# Minibinder design against a nucleotide-diphospho-sugar transferase domain-containing protein

Target sequence: MFEWFQRKFSAWSPEHRRVVARFPGADGRAEPAVRPLATGMTVAFYTKDSVYEAEKNRLVRSAERLGLPVDAEAIDSTGSWVRNASMKAGVLVAMRKKHVGPMLYVDVDAVFHRDPWPALAGMDCDIGAYFEPDGHLLSGTLFINHTPAATELLQAWADACAASPDEWDQLVLERILADDAASAAPRFRLGILPVSYCWIFDKTDNALGGEVFIEHLQASREAKQKKRAFGRVGRAVRRRRDRVRVIEKILFGRVTPG

Starting binder sequence: MKITRKDIEEIRDFFRKRARGGFLKVFYRNNIEPLLERLERGDLDAETVARLIEKIDRSPLAPHFRLIKAFKAFLEYVLKELR

Backbone model:
Amino acid sequence: MFEWFQRKFSAWSPEHRRVVARFPGADGRAEPAVRPLATGMTVAFYTKDSVYEAEKNRLVRSAERLGLPVDAEAIDSTGSWVRNASMKAGVLVAMRKKHVGPMLYVDVDAVFHRDPWPALAGMDCDIGAYFEPDGHLLSGTLFINHTPAATELLQAWADACAASPDEWDQLVLERILADDAASAAPRFRLGILPVSYCWIFDKTDNALGGEVFIEHLQASREAKQKKRAFGRVGRAVRRRRDRVRVIEKILFGRVTPG
Amino acid sequence: MKITRKDIEEIRDFFRKRARGGFLKVFYRNNIEPLLERLERGDLDAETVARLIEKIDRSPLAPHFRLIKAFKAFLEYVLKELR
Repeated sequence: MFEWFQRKFSAWSPEHRRVVARFPGADGRAEPAVRPLATGMTVAFYTKDSVYEAEKNRLVRSAERLGLPVDAEAIDSTGSWVRNASMKAGVLVAMRKKHVGPMLYVDVDAVFHRDPWPALAGMDCDIGAYFEPDGHLLSGTLFINHTPAATELLQAWADACAASPDEWDQLVLERILADDAASAAPRFRLGILPVSYCWIFDKTDNALGGEVFIEHLQASREAKQKKRAFGRVGRAVRRRRDRVRVIEKILFGRVTPG
Repeated sequence: MKITRKDIEEIRDFFRKRARGGFLKVFYRNNIEPLLERLERGDLDAETVARLIEKIDRSPLAPHFRLIKAFKAFLEYVLKELR
């Protein structure tokens, strides 16, 4: 019995071949969407006077060429990277009050490939997120509907982050949602976003083979890099920088230095 | 067919090791571990297993996780053996 079970589920691992999606070129102009329910706001935040301003500019440019509005809030740094990252829930509480209709949160180091709203317009949930195969929620892309429950969730998340300031805000949200879903009377309706809404060019399993809507460029690779002898950069940082150069050439027409 | 105590421990280990994210850890604690404990005690009936399969089929999260699909396949095997 165990050998049968193990054989069956060990064969579920598909042959993996990483396919790097091309960032759509200027000549690949996205078709304007006809969206009878398309009244959503993209929201993000970043720290003032920081390296994240370049990330914000790239995000905004990628949205502009698709005709998508973005509200990217500049906040003052707390002096702590952990505490700055943990302000997400509080920013989203304020954004929920500010904007009518559904919101799409993206980390400031995201870029849009394609208009995400046609698929989001029909989502019947309070919050939508991507979950990794091992069960981890990724909070870098969040669909936040305009419902009383979504507002309550954001407030609970902000309160919990304030009570646990050293805990990663993503894990706090994951715990709130996991405990709620397991409860006798769940308060929050959870939607599942496809991996194409939270795609990472050199990490995401490409077995799904779909068109990418939102790519995350993981600026945290720059923040976490240790200096190396003679100024060498880690391989993950180099891969990110190469990807960023390709995207910026398309978005801004920049020529990569030779 | 009887599922041995050794079989149950191997199945427990398989699921426990693979439930790494919060949703899968909660799923393991609330659904997998209790089912395996009832199986060990010999007090698991077909109706309980069938209801759990129906609960999984209604879950919007279940299609996303291979581990939950694996548990459903195990439940279908157990259900067939109980009938």

All structures and binding effects described here are computational predictions, and none has been measured.

## Helix 1 and the target's N-terminus

Trial 1 makes the substitution E10K in binder helix 1, where the glutamate lies against target F2. The variant ranks level with the starting design, which remains the running best. K10 touches the same phenylalanine. Both side chains have methylene groups that can rest on an aromatic ring, which may be why reversing the charge matters so little.

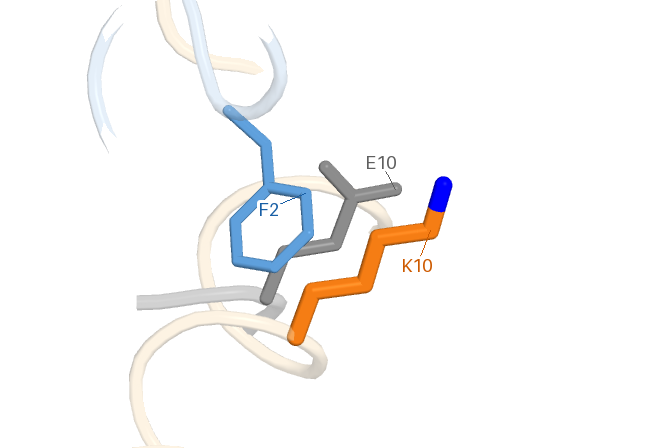
E10K beside target F2, with the old side chain in gray, the new one in orange and the target in blue. Dashes in these pictures mark polar contacts in a single prediction; some don't hold up in repeat predictions, and the text doesn't count them.

Trial 2 tries E10H, replacing that glutamate next to target F2 with an imidazole ring. The predicted stability of the complex is essentially unchanged. H10 also meets F2, but a ring appears to offer nothing here that a flexible chain does not.

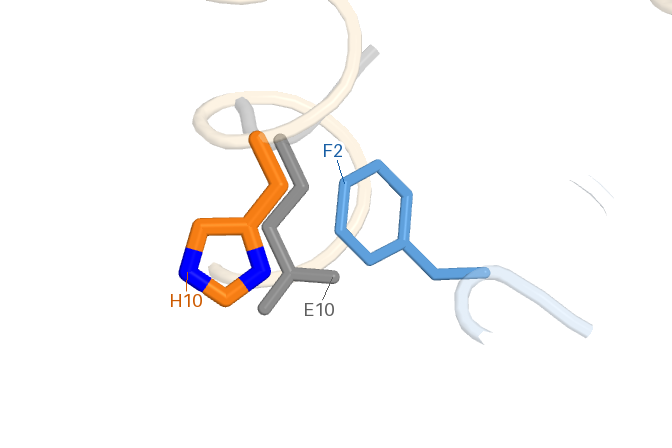
E10H, shown with target F2.

## Helix 2 and the surface around target F131

Trial 3 introduces F23E in binder helix 2. The original phenylalanine sits among target F131, L177, A178, A181 and L190, an entirely nonpolar group. This substitution is predicted to destabilize the complex severely and is not kept. The variant cannot be placed reliably on the target, so its contacts are unknown. A likely explanation is that glutamate gives up the hydrophobic packing and would have to shed water from its carboxylate in a site with little to compensate it.

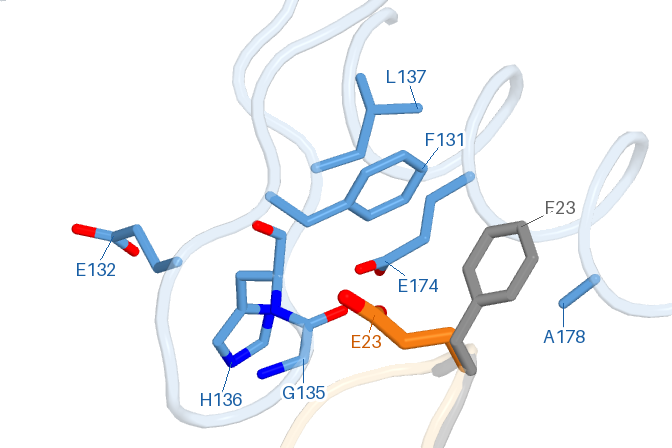
F23E laid onto the earlier design's pose, with target F131, E132, G135, H136, L137, E174 and A178.

## Helices 1 and 4 and the loop at target D134

Trial 4, Y77F, removes the hydroxyl from a tyrosine in binder helix 4 that contacts target M1 and W4. It ranks neither higher nor lower than the running best. F77 stays against M1 and has F2 as a neighbor in place of W4. The hydroxyl seems dispensable, as one would expect of a contact that is mainly hydrophobic.

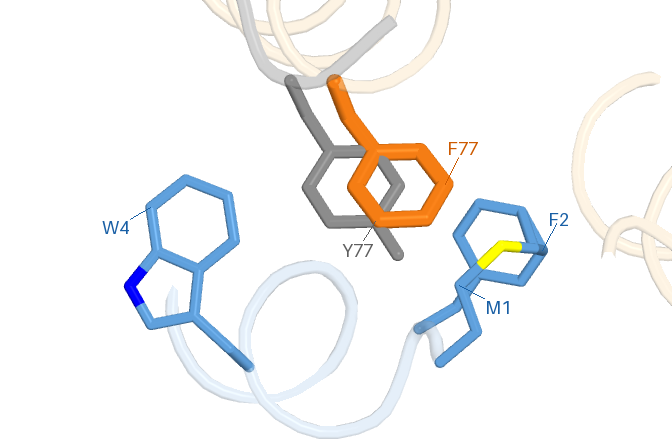
Y77F with target M1, F2 and W4.

In trial 5, E10D shortens the binder's acidic side chain beside target F2 by one methylene. The effect is computed to be neutral. D10 has no persistent partner on the target, while elsewhere binder R20 forms a salt bridge with target D134. Either the F2 contact is worth little or the new ion pair offsets its loss, and this variant cannot separate the two.

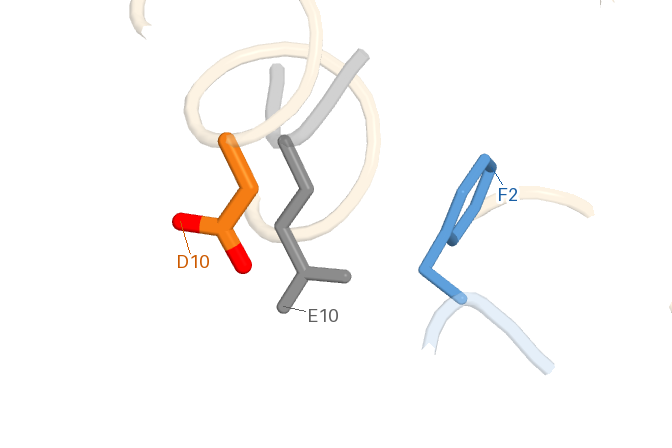
E10D and target F2.

Trial 6 reverses a charge earlier in helix 1 with D7K, at an aspartate that rests against target M1. The ranking holds steady. K7 only grazes M1, and binder I3 loses its own contact with that methionine. Chain ends are often mobile, so these contacts with the target's first residue probably contribute little.

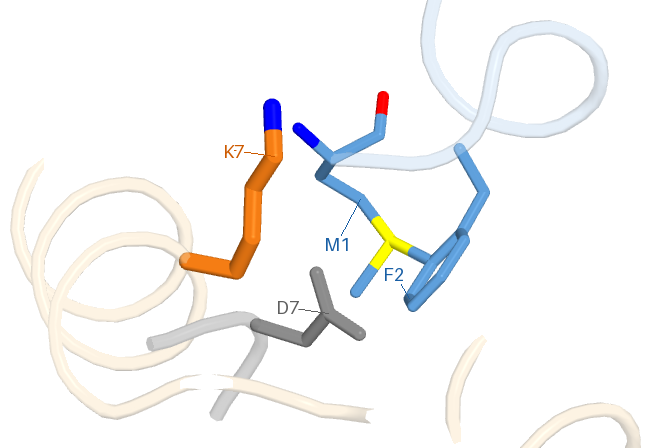
D7K near target M1 and F2.

Trial 7 is E10V, which puts a small, branched hydrocarbon where the binder's glutamate meets target F2. No appreciable change in stability is predicted. V10 keeps the F2 contact, binder I11 loses its contact with F2, and binder F14 reaches target W12. Helix 1 seems to redistribute its packing without a net gain.

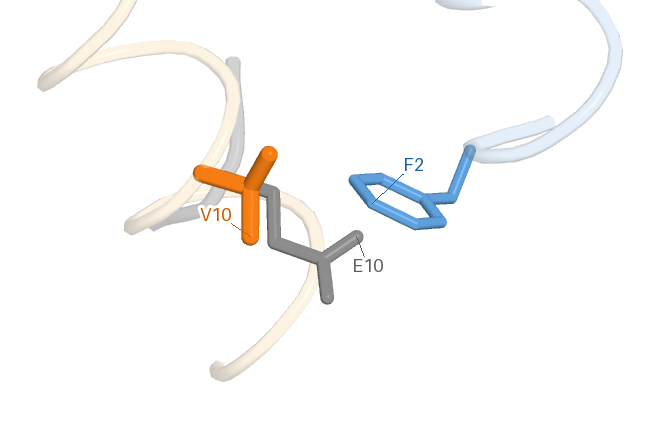
E10V next to target F2.

Trial 8 moves to the binder loop before helix 2, where R20K replaces an arginine lying against target D134. The variant ranks alongside the running best. K20 still touches D134 and adds a hydrogen bond between their backbones, while binder I3 parts from target M1. A backbone hydrogen bond needs no particular side chain, and lysine preserves both the positive charge and the long stem, so the two residues plausibly do the same job.

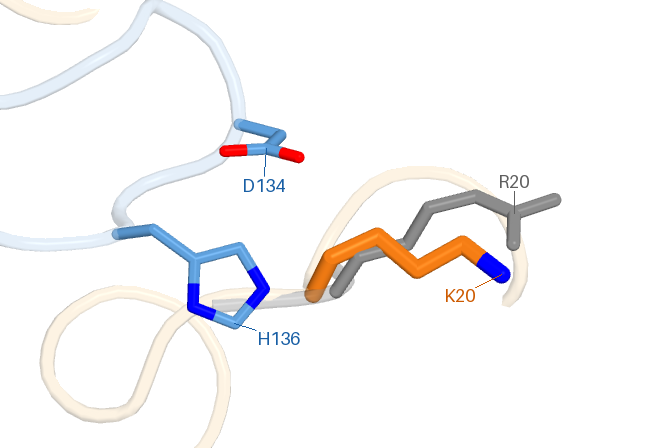
R20K with target D134 and H136.

Trial 9, E10S, trades the binder glutamate at target F2 for a small polar residue. This too is computed to be neutral. S10 remains in contact with F2, although binder I3 and F74 both come away from target M1. The result suggests that position 10 needs neither length nor charge.

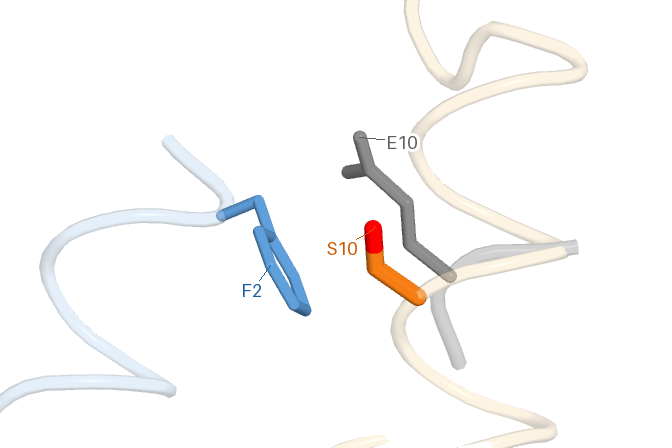
E10S alongside target F2.

Trial 10 makes K69H in binder helix 4, where the lysine only brushes target F9. The ranking is essentially unmoved, and the starting design is still the running best. H69 makes the same faint contact with F9, and binder F74 loses touch with target M1. One polar residue has replaced another at the margin of the interface, which probably leaves the important packing as it was.

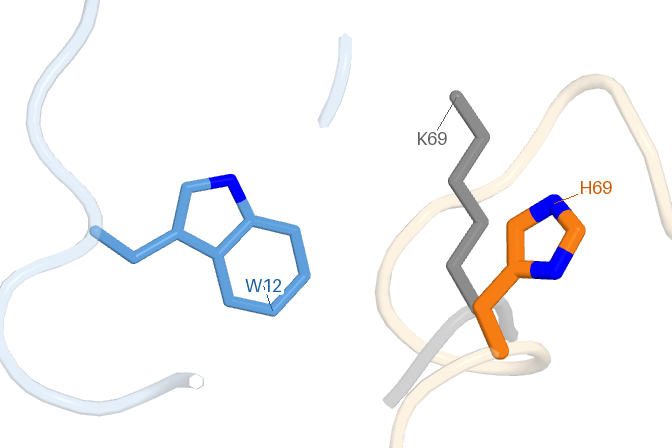
K69H, shown with target W12.

## Helix 2 between target F131 and A178

Trial 11 applies F23I to the binder phenylalanine surrounded by target F131, L177, A178, A181 and L190. The variant ranks far higher and becomes the running best, so I23 is carried forward. Isoleucine contacts only F131 and A178, which means the gain does not come from touching more of the target. One inference is that the site favors a compact hydrophobic group: phenylalanine may be too bulky to let helix 2 settle well, whereas isoleucine is smaller and still nonpolar. That reading also fits the large penalty predicted for glutamate, which is smaller than phenylalanine but charged.

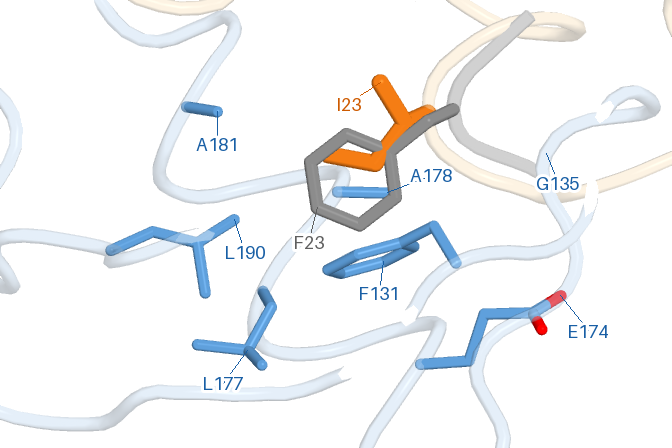
F23I among target F131, G135, E174, L177, A178, A181 and L190.

## Helices 4 and 1 along the target's N-terminal segment

Trial 12 adds K69M to the F23I design, in which binder K69 lies against target W12. The substitution is predicted to stabilize the complex, clearly though less than F23I does, and F23I+K69M becomes the running best. M69 itself makes no lasting contact with the target. Elsewhere, binder F65 gains a contact with target I192, binder R66 hydrogen-bonds to the backbone of target A11, and binder F74 leaves target F5.

The benefit therefore looks indirect. Methionine is uncharged and well suited to a helix, so it may steady helix 4 or improve how its neighbors sit. Histidine, more polar and a poorer helix former, brings no such gain, although it is tested in the design that still has F23.

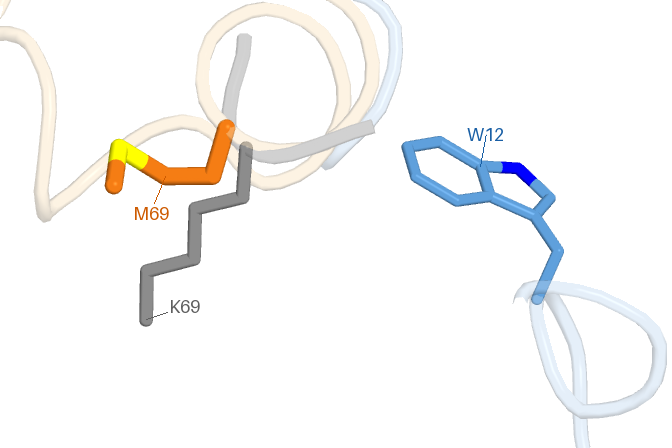
K69M near target W12.

Trial 13, Y77L, replaces the binder tyrosine that now contacts target F2 and W4. The variant ranks level with the running best and is not adopted. L77 keeps only W4, while binder F74 regains target F5 and the binder's own M1 meets target M1. Taken with Y77F, this suggests that a sizeable hydrophobic side chain is enough here, whether or not it is aromatic.

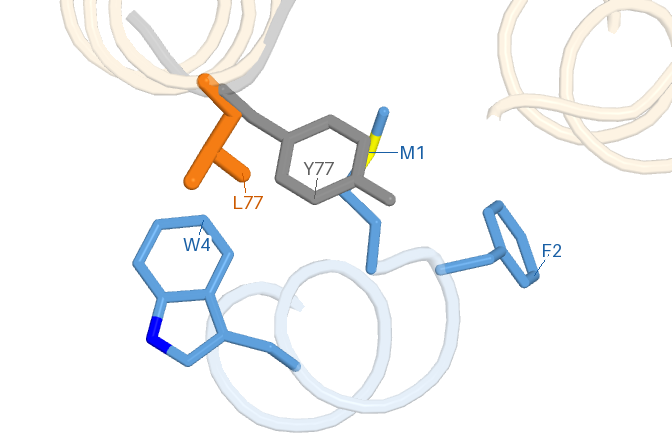
Y77L with target M1, F2 and W4.

Trial 14 tests E10L. In the running best, binder E10 touches target M1 and hydrogen-bonds to its backbone. The predicted effect on the complex is negligible. L10 rests on target F2, binder D7 hydrogen-bonds to the F2 backbone, and binder F14 gains contacts with target F2 and F9. Meanwhile binder R18 and R66 both lose target W12, and the bond from R66 to the A11 backbone disappears. The target's N-terminal segment appears able to lie against the binder in several ways of similar merit.

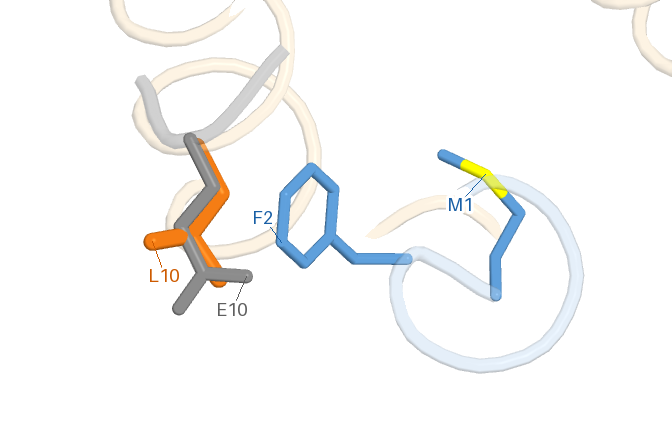
E10L beside target M1 and F2.

Trial 15 makes L67W in binder helix 4, enlarging a leucine that contacts target W12. It is computed to be strongly unfavorable, and L67 is retained. W67 meets target F9 instead of W12. Binder F14 gains target F2 and F9, and binder A70 gains target F5. On the other side of the balance, binder I11 loses F5, R18 loses W12, and R66 loses its hydrogen bond to the A11 backbone.

Those last two losses also occur with E10L at no apparent cost, so they are unlikely to explain the drop by themselves. More probably the indole is too large for the space leucine fills, and it displaces the target segment or disturbs the binder's own helix packing.

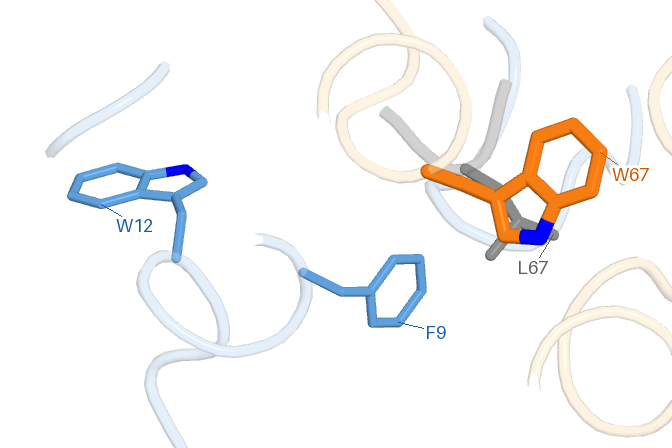
L67W with target F9 and W12.

Trial 16, E10Y, puts a large aromatic residue in place of the binder glutamate that touches target M1 and bonds to its backbone. The variant ranks no higher or lower, and the running best stands. Y10 reaches target Q6, binder F14 picks up target W12, and binder R66 again loses its bond to the A11 backbone. Position 10 seems exposed enough for even a bulky side chain to find room, with no net benefit.

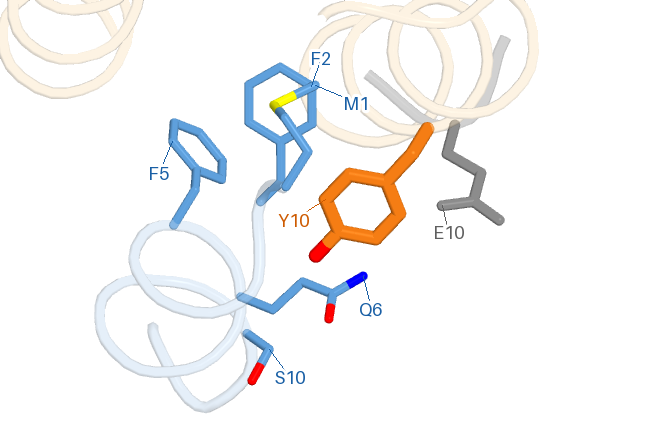
E10Y with target M1, F2, F5, Q6 and S10.

## The complete interface

The best design overall is F23I+K69M. It ranks far higher than the starting design, and its interface is predicted with confidence.

Final binder sequence: MKITRKDIEEIRDFFRKRARGGILKVFYRNNIEPLLERLERGDLDAETVARLIEKIDRSPLAPHFRLIMAFKAFLEYVLKELR

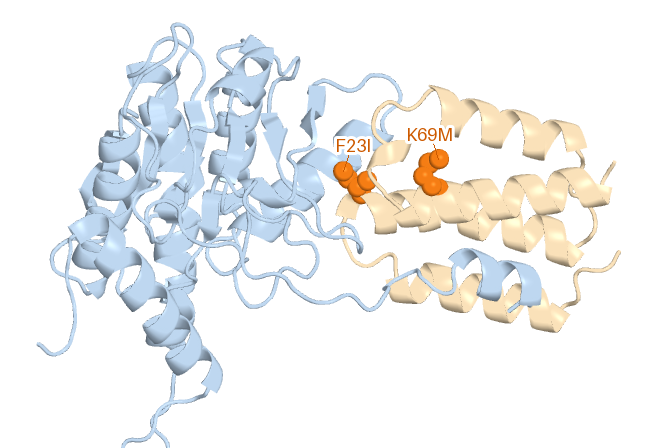
The whole final complex, with the target in pale blue, the binder in pale orange and the side chains that differ from the start as orange spheres.

The predictions favor a binder that covers two largely hydrophobic regions of this target. The first lies around target F131, A178, L190 and I192. Binder I23 contacts F131 and A178, while L61, H64 and F65 cover I192, with L61 also reaching L190 and F65 reaching F131. Next to this patch, the backbones of binder R20 and G21 hydrogen-bond to the backbone of target D134, the G22 backbone bonds to target E174, and L24 lies against D134 and G135. Position 23 is best served by a compact nonpolar side chain, with isoleucine well ahead of phenylalanine and glutamate far behind.

The second region is the target's aromatic N-terminal segment. Binder I11, F14 and F15 gather around target F5, A70 and A73 face F9, F74 and Y77 meet F2 and W4, and R18, R66 and L67 contact W12. Position 67 favors leucine over the much larger tryptophan. Position 69 favors methionine over lysine, apparently through an indirect effect, and position 77 accepts tyrosine, phenylalanine or leucine. Apart from I23, L67 and Y77, the hydrophobic residues in these contacts are not varied, so their importance is inferred from the structure alone.

The predictions are indifferent to every residue tried at binder position 10, to aspartate or lysine at 7, and to arginine or lysine at 20. They argue against an acidic residue at 23 and added bulk at 67, and they give no reason to chase extra contacts with the target's first two residues. Against this target, they appear to reward side chains that fit their sites more than side chains that touch many neighbors.